Nanobody variants against the UPF0102 protein ST44_01010

The target was the UPF0102 protein ST44_01010 from Prevotellaceae.

Target sequence: MAQHNDFGKWGEDLAVHYLSEKGYAILERDWRYGHKDIDIIAISDDTLVFVEVKTRRNDTFMRPEQSVDWKKIKNITLAANHYVKMNGIDLQIRFDIISIVAKGADGKCSIDHIESAFLPYYFR

Starting nanobody, numbered sequentially along the chain: QLQLVESGGGLVQAGGSMRLSCAASGSIEGKLMGWHRQAPGKQRELVAAIYRAVIAYDDSVKGRFTISRDNTKNTVYLQMNSLKVEDTAVYYCARLGSSSSKRRYWGQGTQVTVSS

This is the structural model for those sequences.
């Protein structure tokens, strides 16, 4: 049985592998600026992609609801803007969510990759 | 009108090393540069990208491959260590798109063959 930190790392490792299989190149993992962090920063073709990974142990009859967490979205957007400014980036950017649901203890999971989950200018 | 010419490919034993070079006919400073590869029967895939000081790698090559650039020589390099048979492919240098344009420029490719 994995500890909470191990479960989150497991989900992040799965997301990195998933993205690599789809042709993404990984730039940063657990990138932090102040109290804000971004789980994965990657490049897909010409696009800089900021990825939030959500990992759950939910195998009940009810699916997790994808509710908009405005505070998290705002924090991710602010952190991404800082990354872009600090590195002088002149690339298209995109914000994705990868949702991973562990299916019991047998190592099975489902992965849902939501491309363009929210827009970068959403909080101007 | 930008031309990219790859060199340095060839035959190498598994576990070996090789360095690829990509000479550009114009300035690459401040441009997103990348190495892609295409194995027989597969789609072209991004291997590594460099944008100023920012560097990204495909997870399968991280720790083994190193991308670098020399802006004064308009050259991008790919140092490949601990080569595996799975790394066998044609390697392409590319200048990738920007926020204002997705136009890409590709080299002709250089073959890398890793034998067991």
């Amino acid at each position: 049985m994995a500890q909470h930190n191990d479960f989150g790392k497991w989900g992040e490792d799965l997301a990195v592998h998933y993205l690599s299989e789809k042709g993404y190149a990984i730039l940063e993992r657990d990138w932090r600026y102040g109290h804000k962090d971004i789980d994965i920063i990657a490049i897909s073709d010409d696009t800089l992609v900021f990825v939030e990974v959500k990992t759950r142990r939910n195998d009940t009859f009810m699916r997790p609801e994808q509710s908009v967490d405005w505070k998290k979205i705002k924090n991710i957007t602010l952190a991404a803007n800082h990354y872009v400014k600090m590195n002088g980036i002149d690339l298209q950017i995109r914000f994705d969510i990868i949702s991973i649901v562990a299916k019991g203890a047998d190592g099975k999971c489902s992965i849902d990759h939501i491309e363009s989950a929210f827009l970068p200018y959403y909080f101007r | 009108q930008l031309q990219l010419v790859e060199s340095g490919g060839g035959l190498v034993q598994a576990g070996g090393s090789m360095r690829l070079s990509c000479a550009a006919s114009g300035s690459i400073e401040g441009k997103l540069m990348g190495w892609h590869r295409q194995a027989p029967g597969k789609q072209r895939e991004l291997v590594a990208a460099i944008y100023r000081a920012v560097i990204a790698y495909d997870d399968s090559v991280k720790g083994r491959f190193t991308i670098s650039r020399d802006n004064t020589k308009n050259t991008v390099y790919l140092q490949m260590n601990s080569l595996k048979v799975e790394d066998t492919a044609v390697y392409y240098c590319a200048r990738l798109g920007s926020s204002s344009s997705k136009r890409r420029y590709w080299g002709q490719g250089t073959q890398v063959t890793v034998s067991s």

All structures and outcomes described here were computed, and none came from a binding experiment.

Variant 1 made two swaps in the nanobody's CDR3, p.Gly97Leu and p.Ser99Gly. Neither old residue had assignable contacts, because the starting design, the first incumbent, could not be placed reliably on the target. The pair was predicted to be harmful, and the placement stayed uncertain.

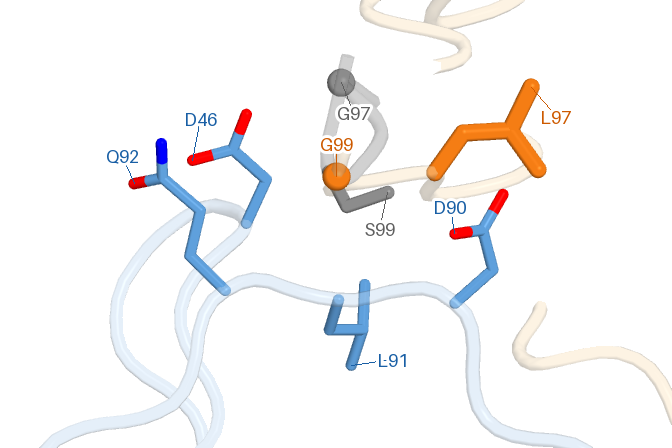
The swaps p.Gly97Leu and p.Ser99Gly, with old side chains gray, new ones orange, and target Asp46, Asp90, Leu91 and Gln92 blue. In every panel, a dashed line is a polar contact in that particular model; only those that persist from model to model count as bonds in the text.

Variant 2 put leucine at two positions with no known partners, through p.Tyr51Leu in CDR2 and p.Arg104Leu in CDR3. This was a predicted loss, with no dependable complex to explain it.

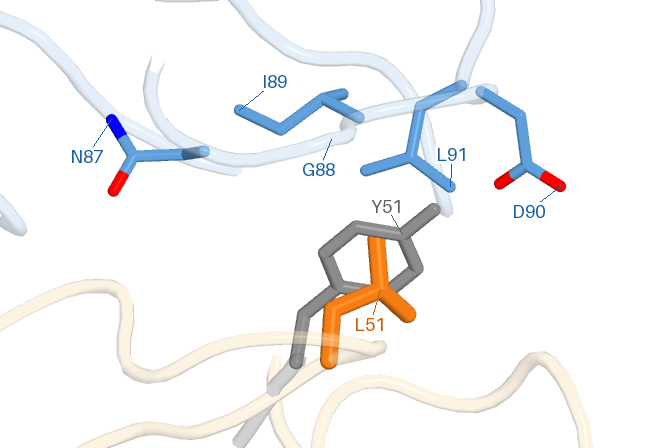
The p.Tyr51Leu swap with target Asn87 through Leu91.

Variant 3 paired p.Ala56Tyr in CDR2 with p.Arg104Ile in CDR3, adding an aromatic ring and removing a positive charge. By the model, it was less likely to bind than the starting design, and its contacts were equally unresolved.

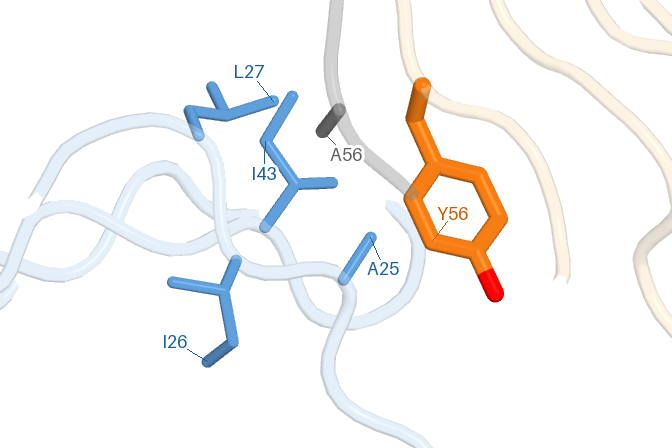
The p.Ala56Tyr swap with target Ala25, Ile26, Leu27 and Ile43.

Variant 4 introduced small hydroxyl side chains through p.Ile55Thr in CDR2 and p.Ser101Thr and p.Arg104Ser in CDR3. The set was predicted to be deleterious and gave no clear binding mode.

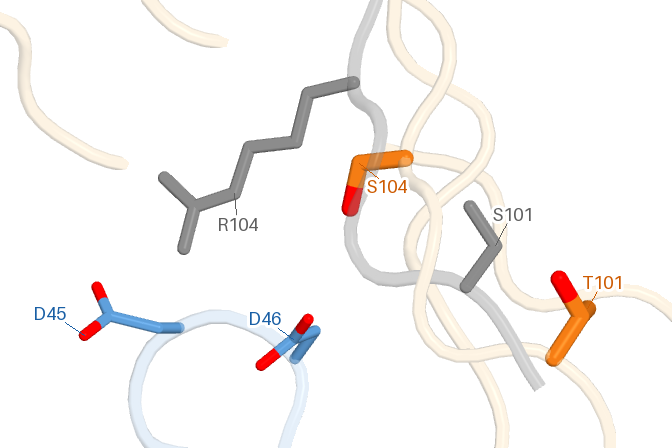
The swaps p.Ser101Thr and p.Arg104Ser with target Asp45 and Asp46.

Variant 5 changed only CDR3, with p.Ser99Gly, p.Lys102Arg and p.Arg104Ser. The result was a predicted loss that could not be traced to any one swap or contact.

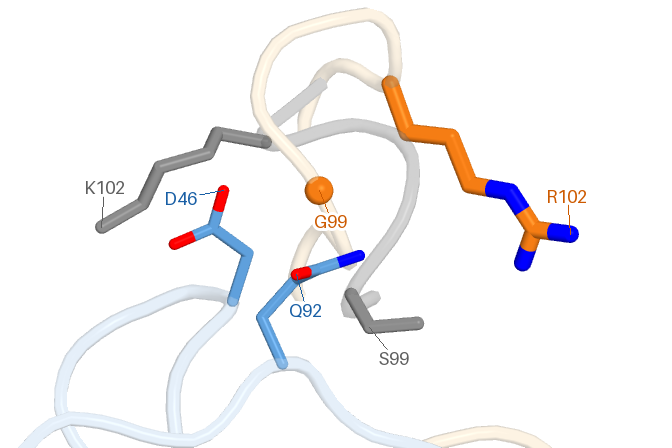
The swaps p.Ser99Gly and p.Lys102Arg with target Asp46 and Gln92, the old binder overlaid on the new pose.

Variant 6 combined p.Tyr51Ala and p.Arg52Lys in CDR2 with p.Ser98Arg in CDR3, removing a ring and adding a positive charge. It was predicted to be harmful, and the nanobody's position remained in doubt.

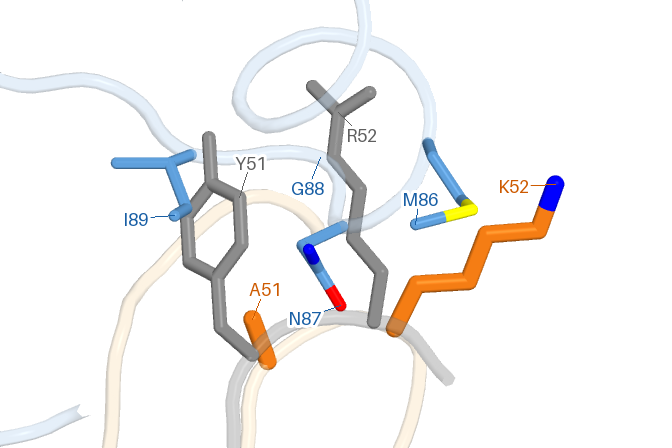
The swaps p.Tyr51Ala and p.Arg52Lys with target Met86 through Ile89, the old binder overlaid on the new pose.

Variant 7 placed an acid in CDR2 with p.Tyr51Glu, alongside p.Ser99Ala and p.Lys102Arg in CDR3. The model rated it less likely to bind than the incumbent but offered no trustworthy geometry to show why.

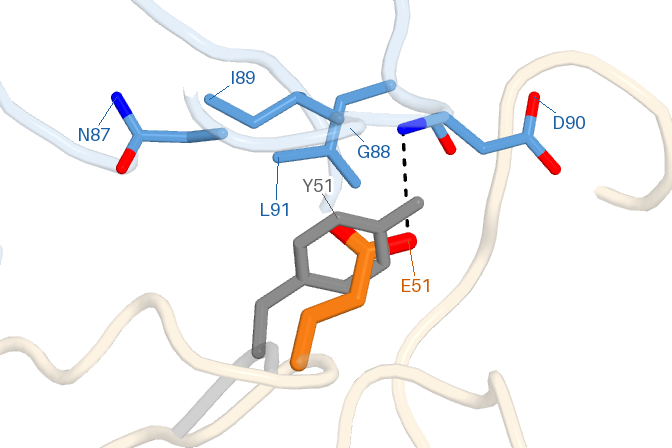
The p.Tyr51Glu swap with target Asn87 through Leu91.

Variant 8 brought in bulky side chains through p.Ala49Phe in CDR2 and p.Gly97Arg and p.Arg104Tyr in CDR3. Together they were predicted to be deleterious, and the interface remained undefined.

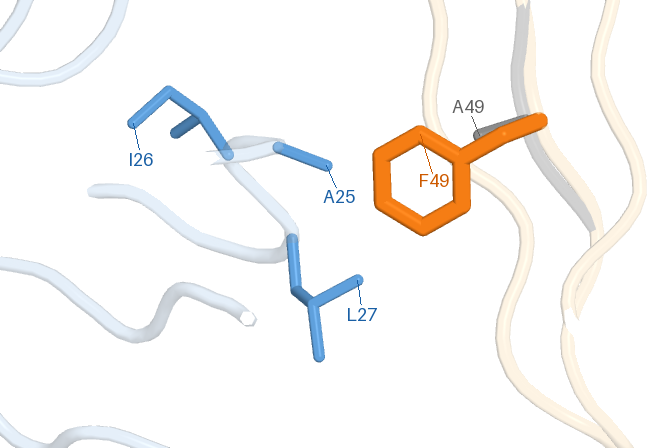
The p.Ala49Phe swap with target Ala25, Ile26 and Leu27, the old binder overlaid on the new pose.

Variant 9 altered each loop, with p.Leu32Asp in CDR1, p.Asp58Glu in CDR2 and p.Leu96Tyr in CDR3. A predicted loss followed, again without a settled orientation on the target.

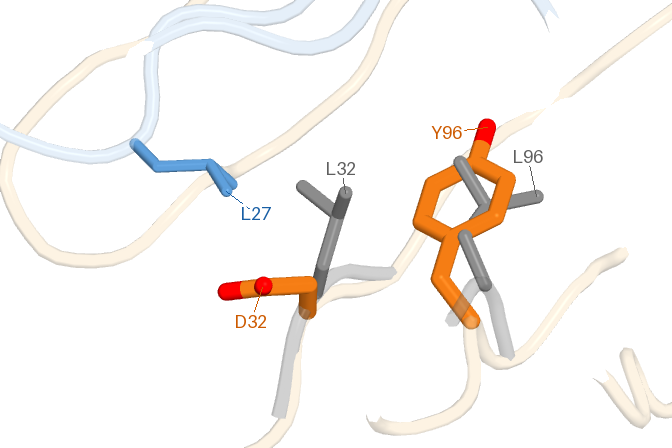
The swaps p.Leu32Asp and p.Leu96Tyr with target Leu27, the old binder overlaid on the new pose.

Variant 10 rearranged the aromatic residues through p.Ala56Tyr and p.Tyr57Val in CDR2 and p.Ser99Trp in CDR3. The combination was predicted to be harmful and yielded no reliable contacts.

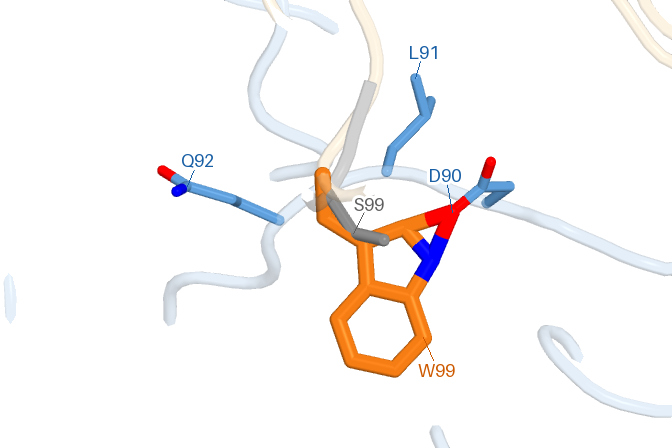
The p.Ser99Trp swap with target Asp90, Leu91 and Gln92.

Variant 11 carried p.Leu96Arg, p.Ser98Val and p.Lys102Gly, which moved a positive charge toward the start of CDR3. By the model, it was less likely to bind and still could not be placed, so the starting design remained the incumbent.

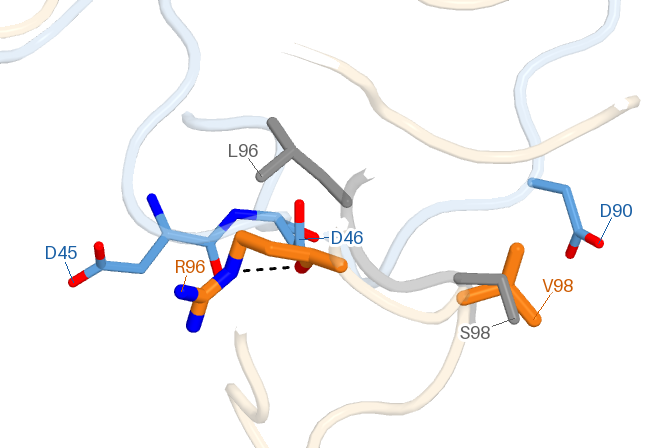
The swaps p.Leu96Arg and p.Ser98Val with target Asp45, Asp46 and Asp90.

Variant 12 made the adjacent CDR2 swaps p.Val54Leu and p.Ile55Pro, where neither old residue had a defined partner. This was a large predicted gain, and the variant became the incumbent. The nanobody now had a credible position, with its Leu54 resting against Asn87 in a target helix and its Pro55 just grazing Ile26 and Leu27 in a target strand. Leucine's longer reach may have improved packing, while proline's restricted backbone may have held the loop in a suitable shape. The swaps arrived together, so neither could be credited alone.

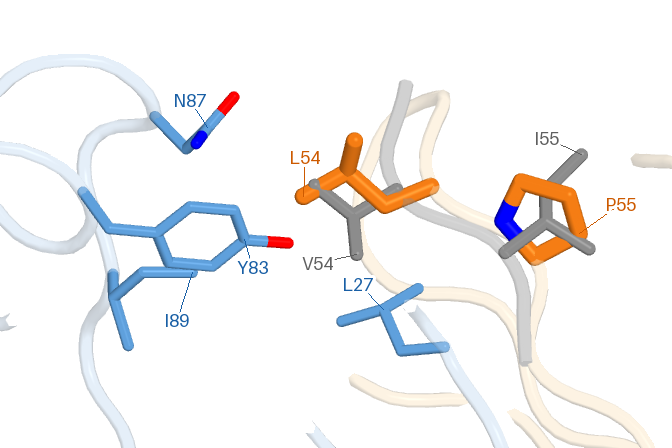
The swaps p.Val54Leu and p.Ile55Pro with target Leu27, Tyr83, Asn87 and Ile89.

Variant 13 added p.Lys31Arg in CDR1 and p.Ser99Ala in CDR3 to that incumbent. Binder Lys31 had made no persistent contact. Binder Ser99 had lain against target Asp90 and Leu91, hydrogen bonding to Asp90 through both side chain and backbone, and to target Gln92 through its backbone. The pair was predicted to be beneficial and was carried forward. Binder Arg31 also lacked a steady partner, while Ala99 kept the packing and backbone bonds and gave up only the hydroxyl's bond. A methyl group may have suited the nonpolar target Leu91, but no new contact explained the improvement, and neither swap was tested alone.

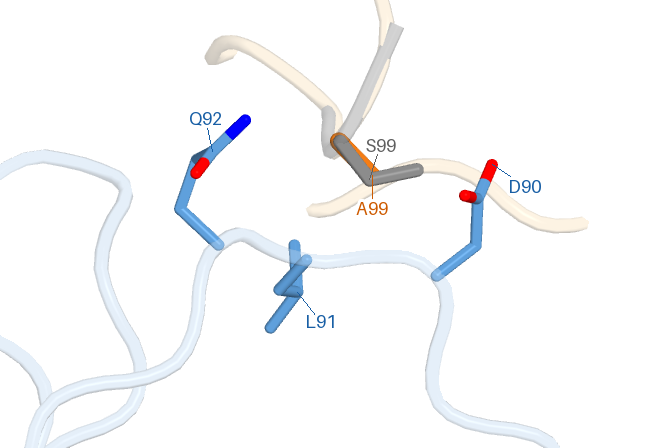
The p.Ser99Ala swap with target Asp90, Leu91 and Gln92.

Variant 14 tried p.Pro55Leu and p.Asp58Ser in CDR2 with p.Arg104Asn in CDR3. In the incumbent, Pro55 had grazed target Ile26 and Leu27, Asp58 had hydrogen bonded to target Ser20, and Arg104 had formed a salt bridge with target Asp46. The set was predicted to be neutral and was not kept. Binder Leu55 touched the strand as lightly as proline had, and the shorter Ser58 and Asn104 left only glancing contacts in place of the hydrogen bond and salt bridge.

Elsewhere, binder Leu46, Leu54 and Ser98 gained packing against target Ile43, Tyr83 and Asp90, respectively. Binder Tyr51 lost its packing against target Gly88, and the backbone bonds from binder Gly97 to target Asp46 and from binder Ala99 to target Gln92 disappeared. The added packing may have offset the lost polar contacts. Proline at binder position 55 appeared dispensable, at least in this combination.

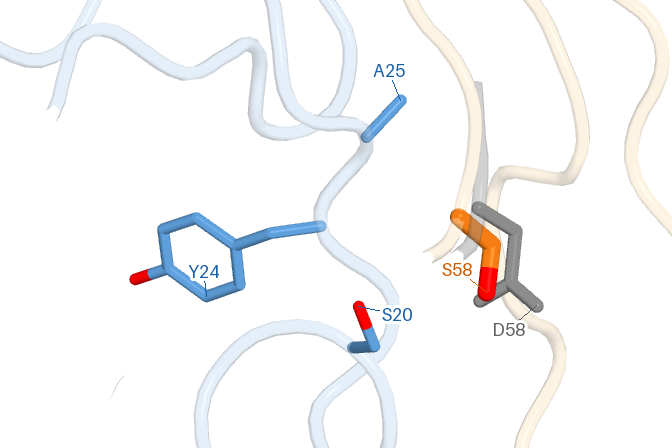
The p.Asp58Ser swap with target Ser20, Tyr24 and Ala25.

Variant 15 made the CDR3 swaps p.Ser101Asp, p.Lys102Arg and p.Arg104Lys in variant 13. Of the old residues, only Arg104 had a steady contact, its salt bridge with target Asp46. The swaps were predicted to be helpful, and this variant became the incumbent. Binder Arg102 now formed a salt bridge with target Asp46 and leaned on target Gln92, while binder Lys104 paired with both target Asp45 and Asp46. Binder Asp101 had no lasting partner.

Nearby, binder Ser98 gained packing and Ser100 a hydrogen bond, both with target Asp90. Binder Tyr51 no longer packed against target Gly88, and binder Ala99 lost its backbone bond to target Gln92. Fuller pairing with the target's acidic loop was the likely benefit, with arginine's long, broad side chain perhaps reaching where lysine had not, though the three swaps were not separated.

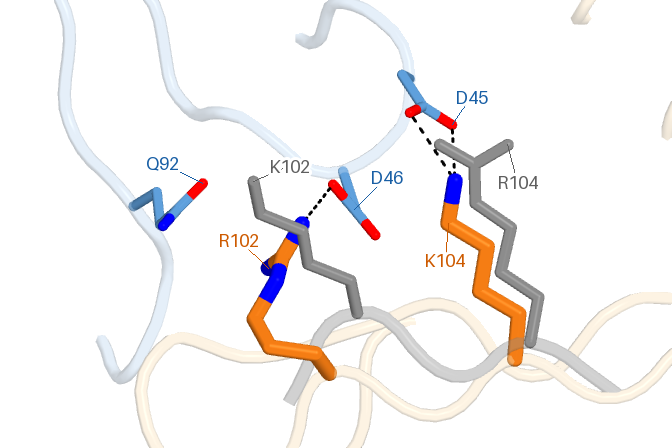
The swaps p.Lys102Arg and p.Arg104Lys with target Asp45, Asp46 and Gln92.

Variant 16 applied p.Ser98Gly and p.Ala99Ser to the new incumbent's CDR3. Binder Ser98 had hydrogen bonded to and packed against target Asp90. Binder Ala99 had sat against target Asp90 and Leu91, sharing a backbone hydrogen bond with the former. The result was a predicted loss, and both swaps were dropped. Binder Gly98 only brushed those two target residues, while Ser99 kept alanine's contacts without regaining a side-chain bond. Losing the serine side chain at position 98, perhaps with added loop flexibility, was a plausible cause, although the swap at 99 may have contributed.

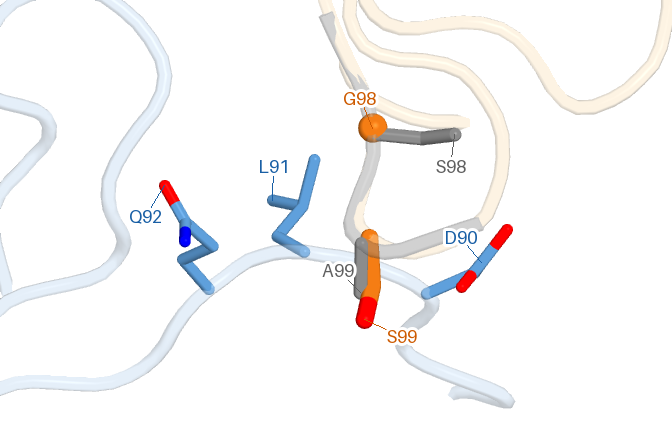
The swaps p.Ser98Gly and p.Ala99Ser with target Asp90, Leu91 and Gln92.

The best design overall was variant 15, a large predicted gain over the start with a confidently modelled interface. It carried p.Lys31Arg, p.Val54Leu, p.Ile55Pro, p.Ser99Ala, p.Ser101Asp, p.Lys102Arg and p.Arg104Lys.

Final sequence: QLQLVESGGGLVQAGGSMRLSCAASGSIEGRLMGWHRQAPGKQRELVAAIYRALPAYDDSVKGRFTISRDNTKNTVYLQMNSLKVEDTAVYYCARLGSASDRRKYWGQGTQVTVSS

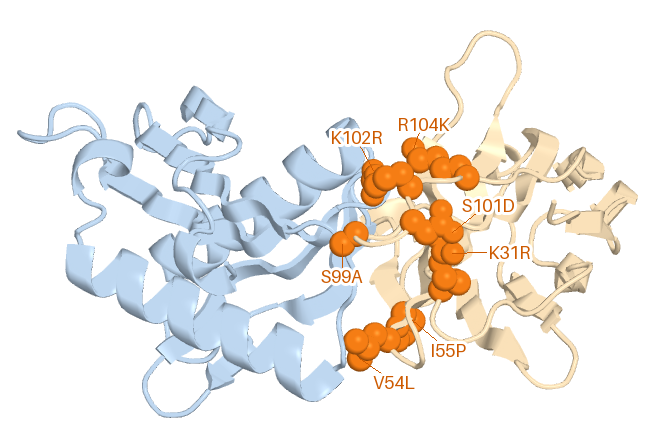
The whole final complex, with the target pale blue, the binder pale orange, and side chains that differ from the start as orange spheres.

The predictions favored a binder that engaged this target mainly through CDR2 and CDR3. In CDR2, that meant aliphatic Leu54 against target Asn87, introduced together with Pro55. Unchanged residues supplied much of the rest. Binder Tyr51 and Arg52 offered hydrogen bonds to the target backbone around Gly88, small Ala56 fitted against target Ala25 and Leu27, Tyr57 paired backbones with target Ile26, and Asp58 bonded to target Ser20. Outside these loops, binder Leu32 covered target Asp46 and Leu91, and framework Leu46 and Asp59 met target Ala25 and Val16, respectively.

In CDR3, the predictions favored small residues at positions 97 to 100, with serines at 98 and 100 bonding to target Asp90 and alanine at 99 beside target Leu91. They also favored basic Arg102 and Lys104 facing the target's Asp45 and Asp46 loop. Context appeared to matter, since Ala99 and Arg102 had been part of a predicted loss when combined with Glu51 in the starting design. The model disfavored combinations that replaced binder Tyr51, put bulky side chains at 56 or 97 to 99, or reduced Ser98 to glycine, although each of these cautions rested on variants with several swaps.